Nanobody variants against the OCT domain of Obg

The target was the OCT domain of the GTPase Obg from Thermobifida fusca: PREIGEIPFQVIPLGNNVFRVIGDKPTRWVRQTDFSNDEAVGYLADRLNRLGIEEALAEAGATAGAEVHIGDEDNPVVFDWDP

The starting nanobody, numbered sequentially along its chain, was: QVQLVETGGGLVQPGGSLRLSCTASGFIVRNYWMYWVRQAPGKGLEWLSEIFRYDGTTSYADSVKGRFTISRDNAKNTLYLQMNSLQPDDTAVYFCAKERLILGGGGRQEFYWGQGTQVTVSS

Modelled complex:
Amino acid sequence: PREIGEIPFQVIPLGNNVFRVIGDKPTRWVRQTDFSNDEAVGYLADRLNRLGIEEALAEAGATAGAEVHIGDEDNPVVFDWDP
Amino acid sequence: QVQLVETGGGLVQPGGSLRLSCTASGFIVRNYWMYWVRQAPGKGLEWLSEIFRYDGTTSYADSVKGRFTISRDNAKNTLYLQMNSLQPDDTAVYFCAKERLILGGGGRQEFYWGQGTQVTVSS
């Protein structure tokens, strides 16, 4: 029997150490974050880590310095990954 | 291998104009908050202007508002600072800066800097 679970996000490699994260939670969380506020950025990063984003990036082949796009496709927030 | 290279500085008379350029490599300028910053001799850093990612909304420090204009050319991956009505107290090294949002290590905001270009306003 095959086990089927809900995936809260998906990491899609785009080539050249660039990755797209799609999913309702990551998208909502970046929309809600005030990126002029360093504490808010830290909070967002912690929530993304607890969701498993960094582990999923590593599993998808990301290395240090990976460019990670999260949020709306036409206006994503772009992060550098420093594991 | 993010690199920012400022050009366009030089010697100009009071009242004159200069346009500074910041050519970027290793990233797409449109995707990031970008800034112009200056450091006058013996002084700290003064953050002059910013241009927001994607929509290009701009803001300016009071000291330069109305005289300086930040802009970008996304096709050339280049940031500009048009400086008009220059005065001796505008003499400084001018830097462009790129915002860097970090995942990992608890998350944080950092900046990459160019080498700077000297602007000297003197009669």

All structures and binding outcomes described here were computed rather than measured.

The first mutant, L101M, was predicted to lose affinity relative to the starting design. In the nanobody's CDR3 loop, L101 rested against target residues F35, V41 and F79, and its backbone hydrogen-bonded to that of the target's D80. The methionine version could not be placed reliably on the target. Methionine is also hydrophobic, but its longer, more flexible chain may have fitted less well. The starting design remained the current lead.

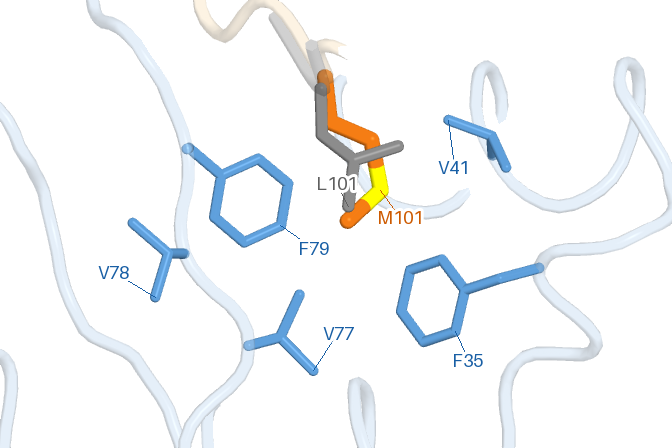
L101M beside target residues F35, V41 and F79, with the old side chain in gray, the new one in orange and the target's residues in blue. Here and below, any dashes link polar atoms that lie close in one sampled model; some don't hold up in repeat predictions, and the text doesn't count them.

The Y32S + L101W swaps compromised predicted affinity. Y32, in CDR1, had leaned on the target's V78, so this mutant shrank one contacting side chain while putting a bulky ring system where L101 had met the target's F35 and F79. No dependable model of the complex emerged, and either swap could have been responsible.

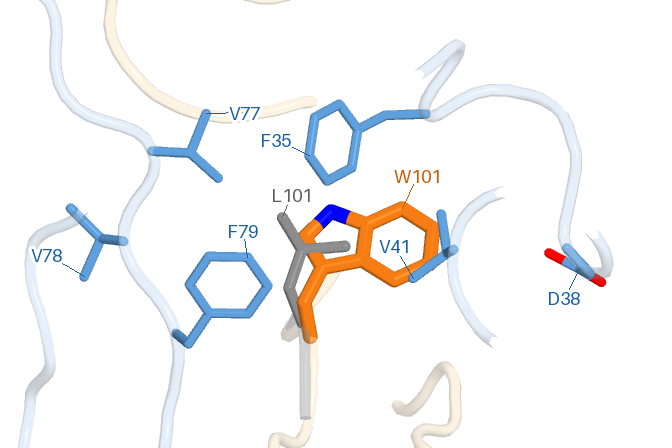
The L101W swap, with target residues F35, V41 and F79.

Predicted binding by the R100K mutant trailed that of the current lead. R100, in CDR3, lay against the target's D80 and formed a salt bridge with it. The mutant's position on the target was uncertain, leaving its contacts unknown. Since lysine keeps the positive charge, the result suggested that arginine's reach or its broad hydrogen-bonding tip also mattered.

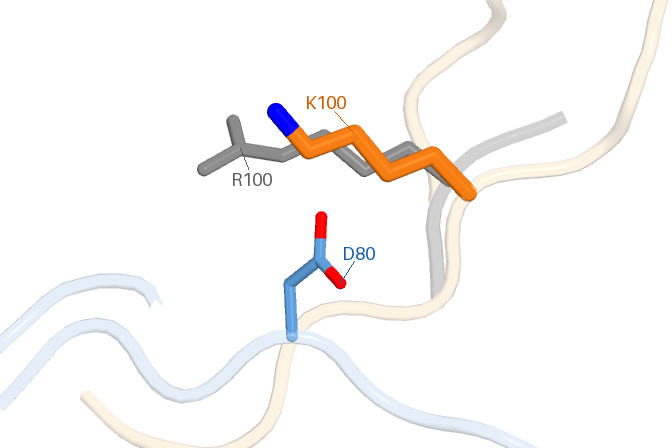
R100K next to the target's D80.

The N31W mutant was expected to gain affinity for the target. In CDR1, N31 had only grazed the target's V78, whereas tryptophan settled against both V78 and H69. Its large, flat ring probably covered surface that the small, polar asparagine could not reach. This mutant became the current lead.

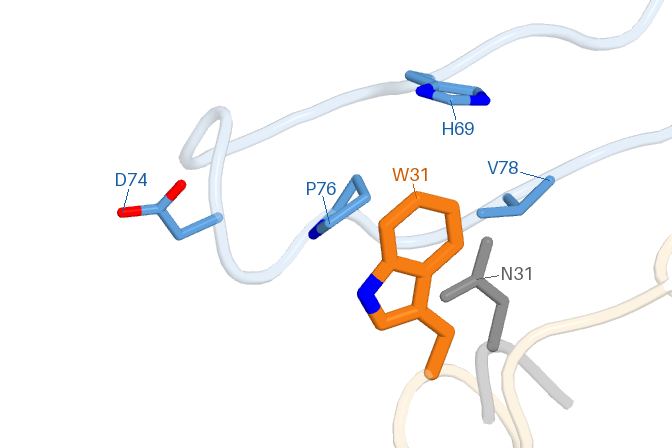
N31W among target residues H69, D74, P76 and V78.

Adding R53I + G104F sharply reduced predicted affinity. R53, in CDR2, had hydrogen-bonded to the target's N75 and to the backbone of N75 and P76, while lying against N75 and V77. G104, in CDR3, had lightly brushed the target's E54, W81 and D82. Isoleucine's side chain cannot make hydrogen bonds, and phenylalanine needs far more room than glycine. Either could have hurt, and there was no trustworthy structure of the mutant to inspect.

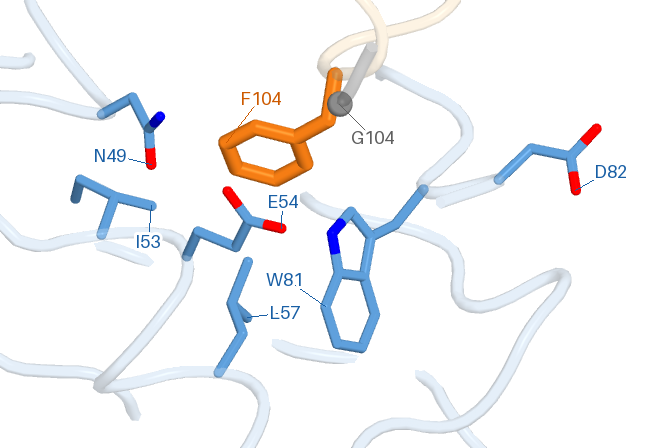
The G104F swap, with target residues E54, W81 and D82.

Computed binding by the E99A + Q109I mutant surpassed that of the current lead. Both positions lie in CDR3. E99 had made faint contact with the target's F35, and alanine made no consistent contact. Q109 had hydrogen-bonded to the backbone of F35, while isoleucine instead made a hydrophobic contact with V41 on a target helix. Elsewhere, the nanobody's W33 picked up the target's V77, and L101 let go of V41. This comparison alone could not divide the credit, and both swaps were carried forward alongside N31W.

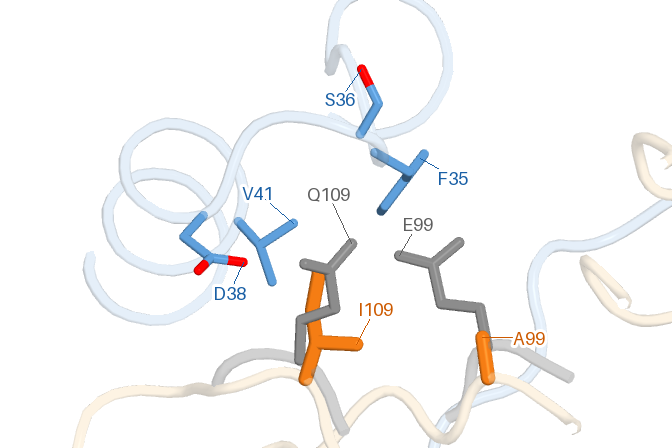
E99A + Q109I near target residues F35, S36, D38 and V41.

The L103Y mutant was predicted to lose a great deal of affinity. L103, in CDR3, nestled among the target's A45, V68, F79 and W81, with its backbone bonded to those of D80 and D82. Tyrosine kept most of this, lost V68, reached the target's L48, I53, E54 and L57, and hydrogen-bonded to the backbone of N49 and E54. The added contacts did not explain the loss, though fitting a large ring with a polar tip into this mostly hydrophobic pocket may have been costly.

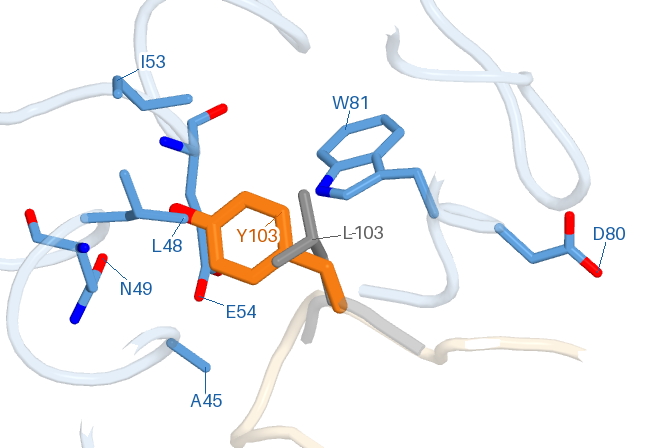
L103Y surrounded by target residues A45, L48, N49, E54 and W81.

The L101I + R108H swaps left predicted affinity about the same. Isoleucine preserved L101's contacts with the target's F35 and F79 and its backbone bond to D80. Further along CDR3, R108 had formed a salt bridge with the target's D82, whereas histidine merely skimmed D38 and V41. Isoleucine thus seemed an acceptable stand-in and the salt bridge dispensable, although opposing effects could have cancelled. Neither swap was kept.

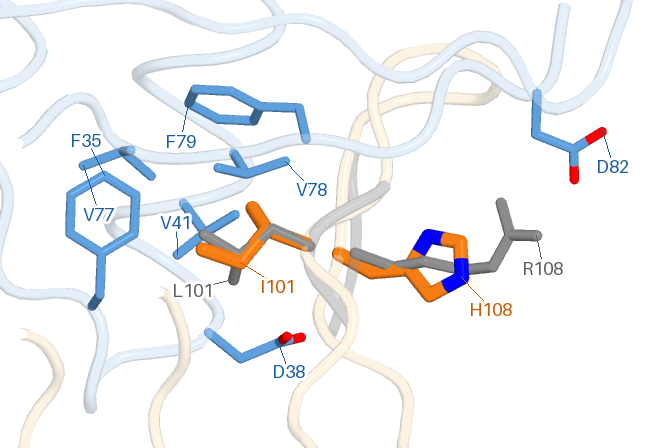
L101I + R108H with target residues F35, D38, V41, F79 and D82.

Modelled binding by the Y54L + L103T mutant fell far behind that of the current lead. Y54, in CDR2, had rested on the target's loop residues N75 and P76, while L103 had occupied the hydrophobic pocket. The mutant gave up an aromatic ring at one site and hydrophobic bulk at the other. Its placement was unreliable, and the loss could not be pinned on either swap alone.

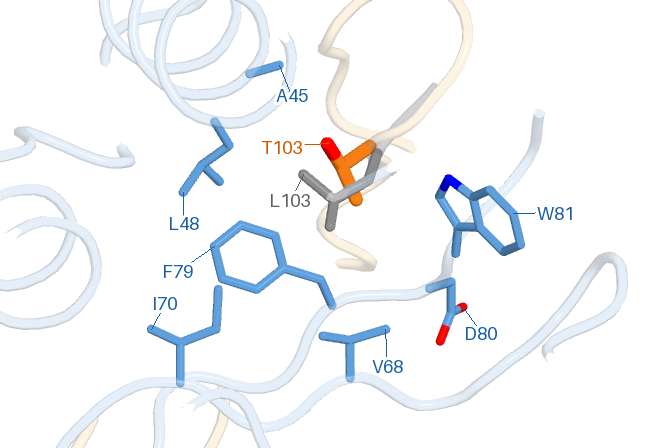
The L103T swap, with target residues A45, V68, F79 and W81.

The A99E mutant was predicted to gain substantially in affinity. The restored glutamate only brushed the target's F35, where alanine had made no lasting contact, and the nanobody's I109 gained contact with the target's S36. These small changes hardly accounted for so large an effect, so glutamate may have acted by shaping CDR3. This mutant became the current lead, carrying N31W + Q109I. It also showed that the earlier paired gain had come from Q109I.

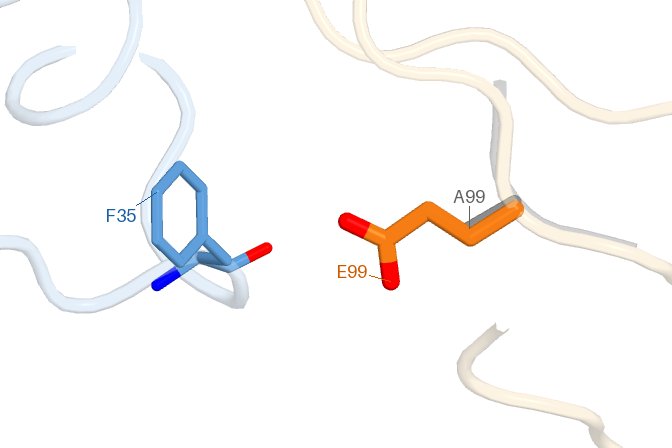
A99E beside the target's F35.

The I109P swap severely compromised computed affinity. I109 had lain along the target's S36, N37, D38 and V41, with a hydrogen bond from its backbone to D38. Proline only touched D38. The nanobody's R53 gained a hydrogen bond to the target's N75, but L103 lost its contact with the target's A45 and its backbone bond to D82, and R108 lost its salt bridge. Proline restricts the backbone and lacks an amide hydrogen, which may have disturbed the wider loop.

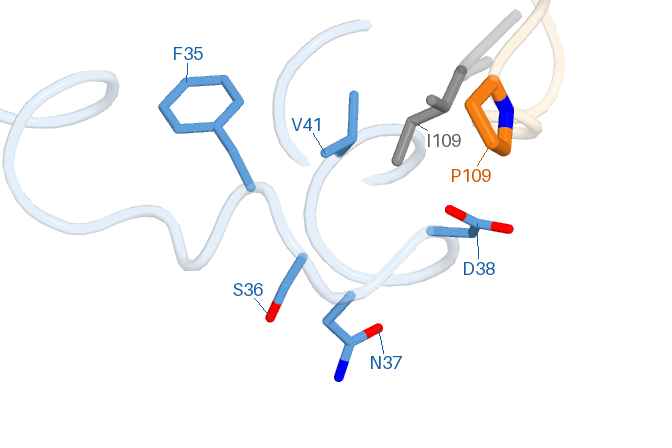
I109P with target residues S36, N37, D38 and V41.

Predicted binding by the I109H mutant trailed the current lead by a wide margin. Histidine still met the target's V41 and formed a hydrogen bond to the backbone of F35, but the contacts with S36, N37 and D38 disappeared, including the backbone bond. A flat, polar ring apparently followed this surface less closely than isoleucine did.

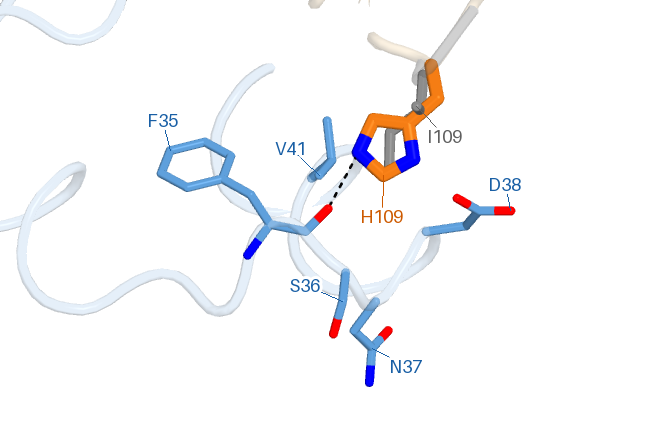
I109H near target residues F35, S36, D38 and V41.

The I109K mutant was expected to lose affinity. Lysine formed a salt bridge with the target's D38, hydrogen-bonded to the backbone of F35 and stayed against V41. It gave up isoleucine's contacts with S36 and N37 and the backbone bond to D38. The complementary charge may explain why the drop was smaller than with histidine, but it did not seem to replace isoleucine's fit.

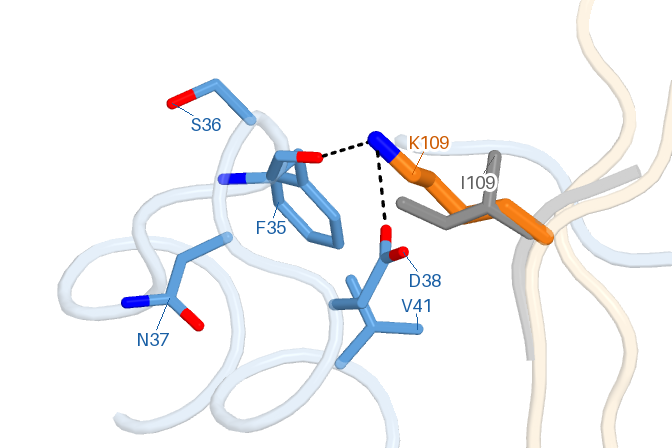
I109K alongside target residues F35, D38 and V41.

On its own, the L103T swap lowered predicted affinity. Threonine retained the backbone bonds to the target's D80 and D82 and the contacts with F79 and W81, but no longer reached A45 or V68. The nanobody's neighbouring G104 gained a backbone hydrogen bond to the target's E54. Taken with the tyrosine result, this suggested a pocket suited to a medium-sized hydrophobic side chain, which the shorter, more polar threonine underfilled.

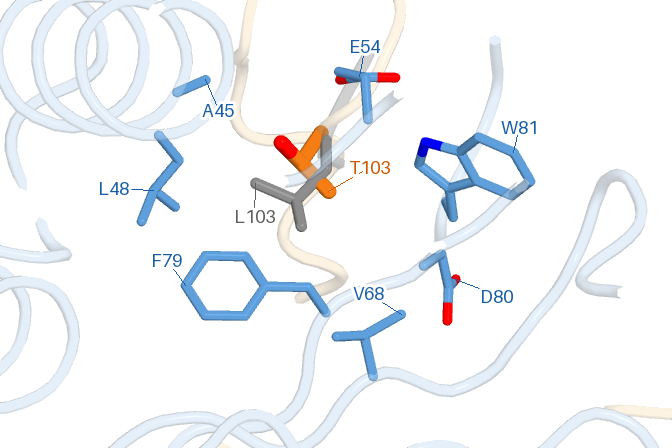
L103T among target residues A45, E54, V68, F79 and W81.

Computed binding by the R53G mutant was far weaker than that of the current lead. Arginine had hydrogen-bonded to the backbone of the target's N75 and P76 and lain against V77, while glycine held no stable contact. The nanobody's W31 and Y54 picked up the target's P76 and D74, respectively, but W33 lost the target's F35 and L103 lost V68. Arginine probably anchored CDR2 to this target loop and helped seat the rest of the interface.

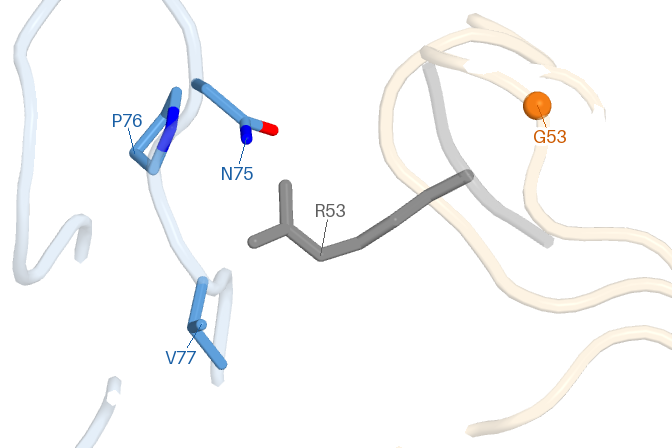
R53G with target residues N75, P76 and V77.

The I109Y mutant was predicted to suffer a large loss of affinity. Of the target residues that isoleucine had covered, tyrosine kept only D38, and without the backbone bond. Over in CDR2, R53 lost its hydrogen bonds to the backbone of the target's N75 and P76, while Y54 gained one to that of P76. The bulky ring may have shifted how the whole nanobody sat.

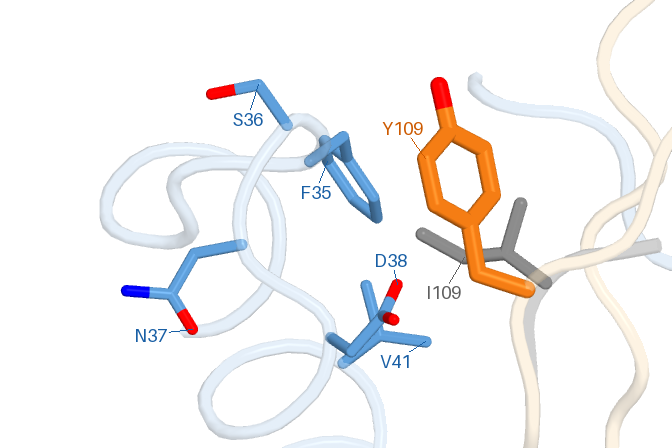
I109Y beside target residues S36, N37, D38 and V41.

The Y54H swap weakened modelled affinity. Histidine rested on the target's N75 just as tyrosine had. Nearby, the nanobody's W31 traded the target's H69 for P76, and R53 gained a hydrogen bond to N75. The contacts at position 54 did not explain the decline, although the larger tyrosine ring may have helped position its neighbours.

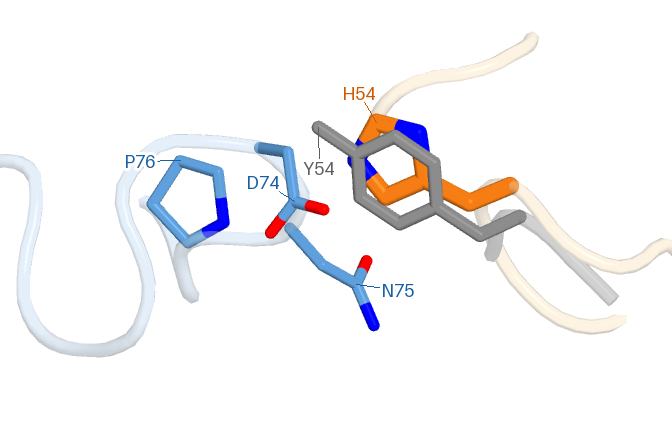
Y54H next to target residues D74, N75 and P76.

Predicted binding by the W31T mutant fell short of that of the current lead. Tryptophan had covered the target's H69 and V78, whereas threonine scarcely reached V78, much like the original asparagine. With both small, polar residues faring worse, the benefit at this position likely came from tryptophan's broad surface.

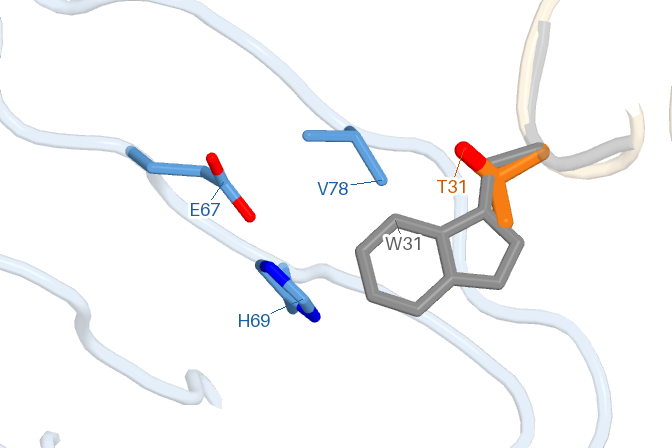
W31T with target residues E67, H69 and V78.

The L101N mutant was expected to lose much of its affinity. Leucine had sat against the target's F35 and F79 and bonded through its backbone to D80, and the asparagine version gave no convincing bound arrangement. The two side chains are similar in size, so the likely problem was placing a polar amide against hydrophobic rings. The swap was not kept.

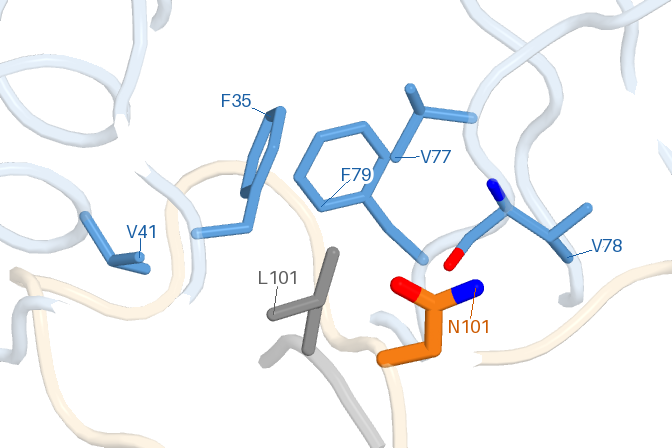
L101N laid onto the current lead's pose, with target residues F35, V41 and F79.

The best design overall carried N31W + Q109I and retained the original E99. Its interface was modelled with confidence, and it was predicted to bind far better than the starting nanobody.

Its sequence was: QVQLVETGGGLVQPGGSLRLSCTASGFIVRWYWMYWVRQAPGKGLEWLSEIFRYDGTTSYADSVKGRFTISRDNAKNTLYLQMNSLQPDDTAVYFCAKERLILGGGGRIEFYWGQGTQVTVSS

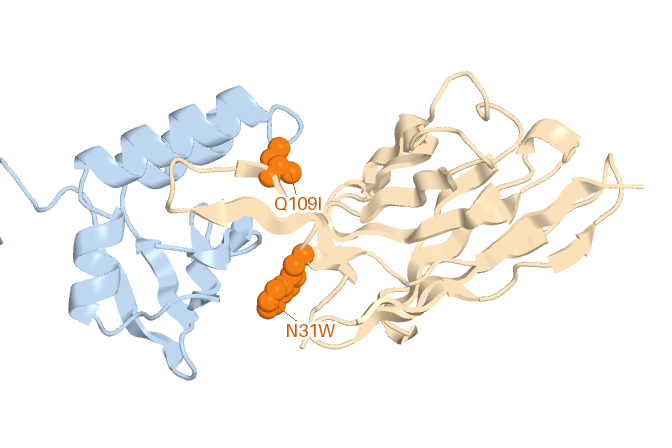
The whole final complex, with the target in pale blue, the nanobody in pale orange and the side chains changed by N31W + Q109I as orange spheres.

Against this target, the predictions favored a CDR3 that paired its backbone with the target's D80 and D82 and presented branched hydrophobic side chains. Leucine at nanobody position 103 suited the pocket formed by the target's A45, V68, F79 and W81. Leucine at 101 suited the target's F35 and F79, with isoleucine a plausible alternative. Isoleucine at 109 followed the target's S36 to D38 and V41 while bonding through its backbone to D38. Arginine was preferred at 100, opposite the target's D80, and glutamate was strongly preferred to alanine at 99 despite little direct contact. The salt bridge from R108 looked less important, though it was only swapped as part of a pair.

In CDR1 and CDR2, the predictions favored tryptophan at 31 over the target's H69 and V78, arginine at 53 to hold the backbone of the target's N75 and P76, and tyrosine at 54 against N75. The nanobody's Y32 and W33 added aromatic contacts with the target's V78 and F35, but neither was varied alone.

The predictions disfavored small, polar residues at 31, glycine at 53, histidine at 54, lysine at 100, methionine or asparagine at 101, and threonine or tyrosine at 103. At 109, proline, aromatic rings and long polar side chains all ranked below isoleucine. At both 103 and 109, a hydrophobic side chain of suitable size was predicted to bind better than alternatives that offered new hydrogen bonds or a salt bridge.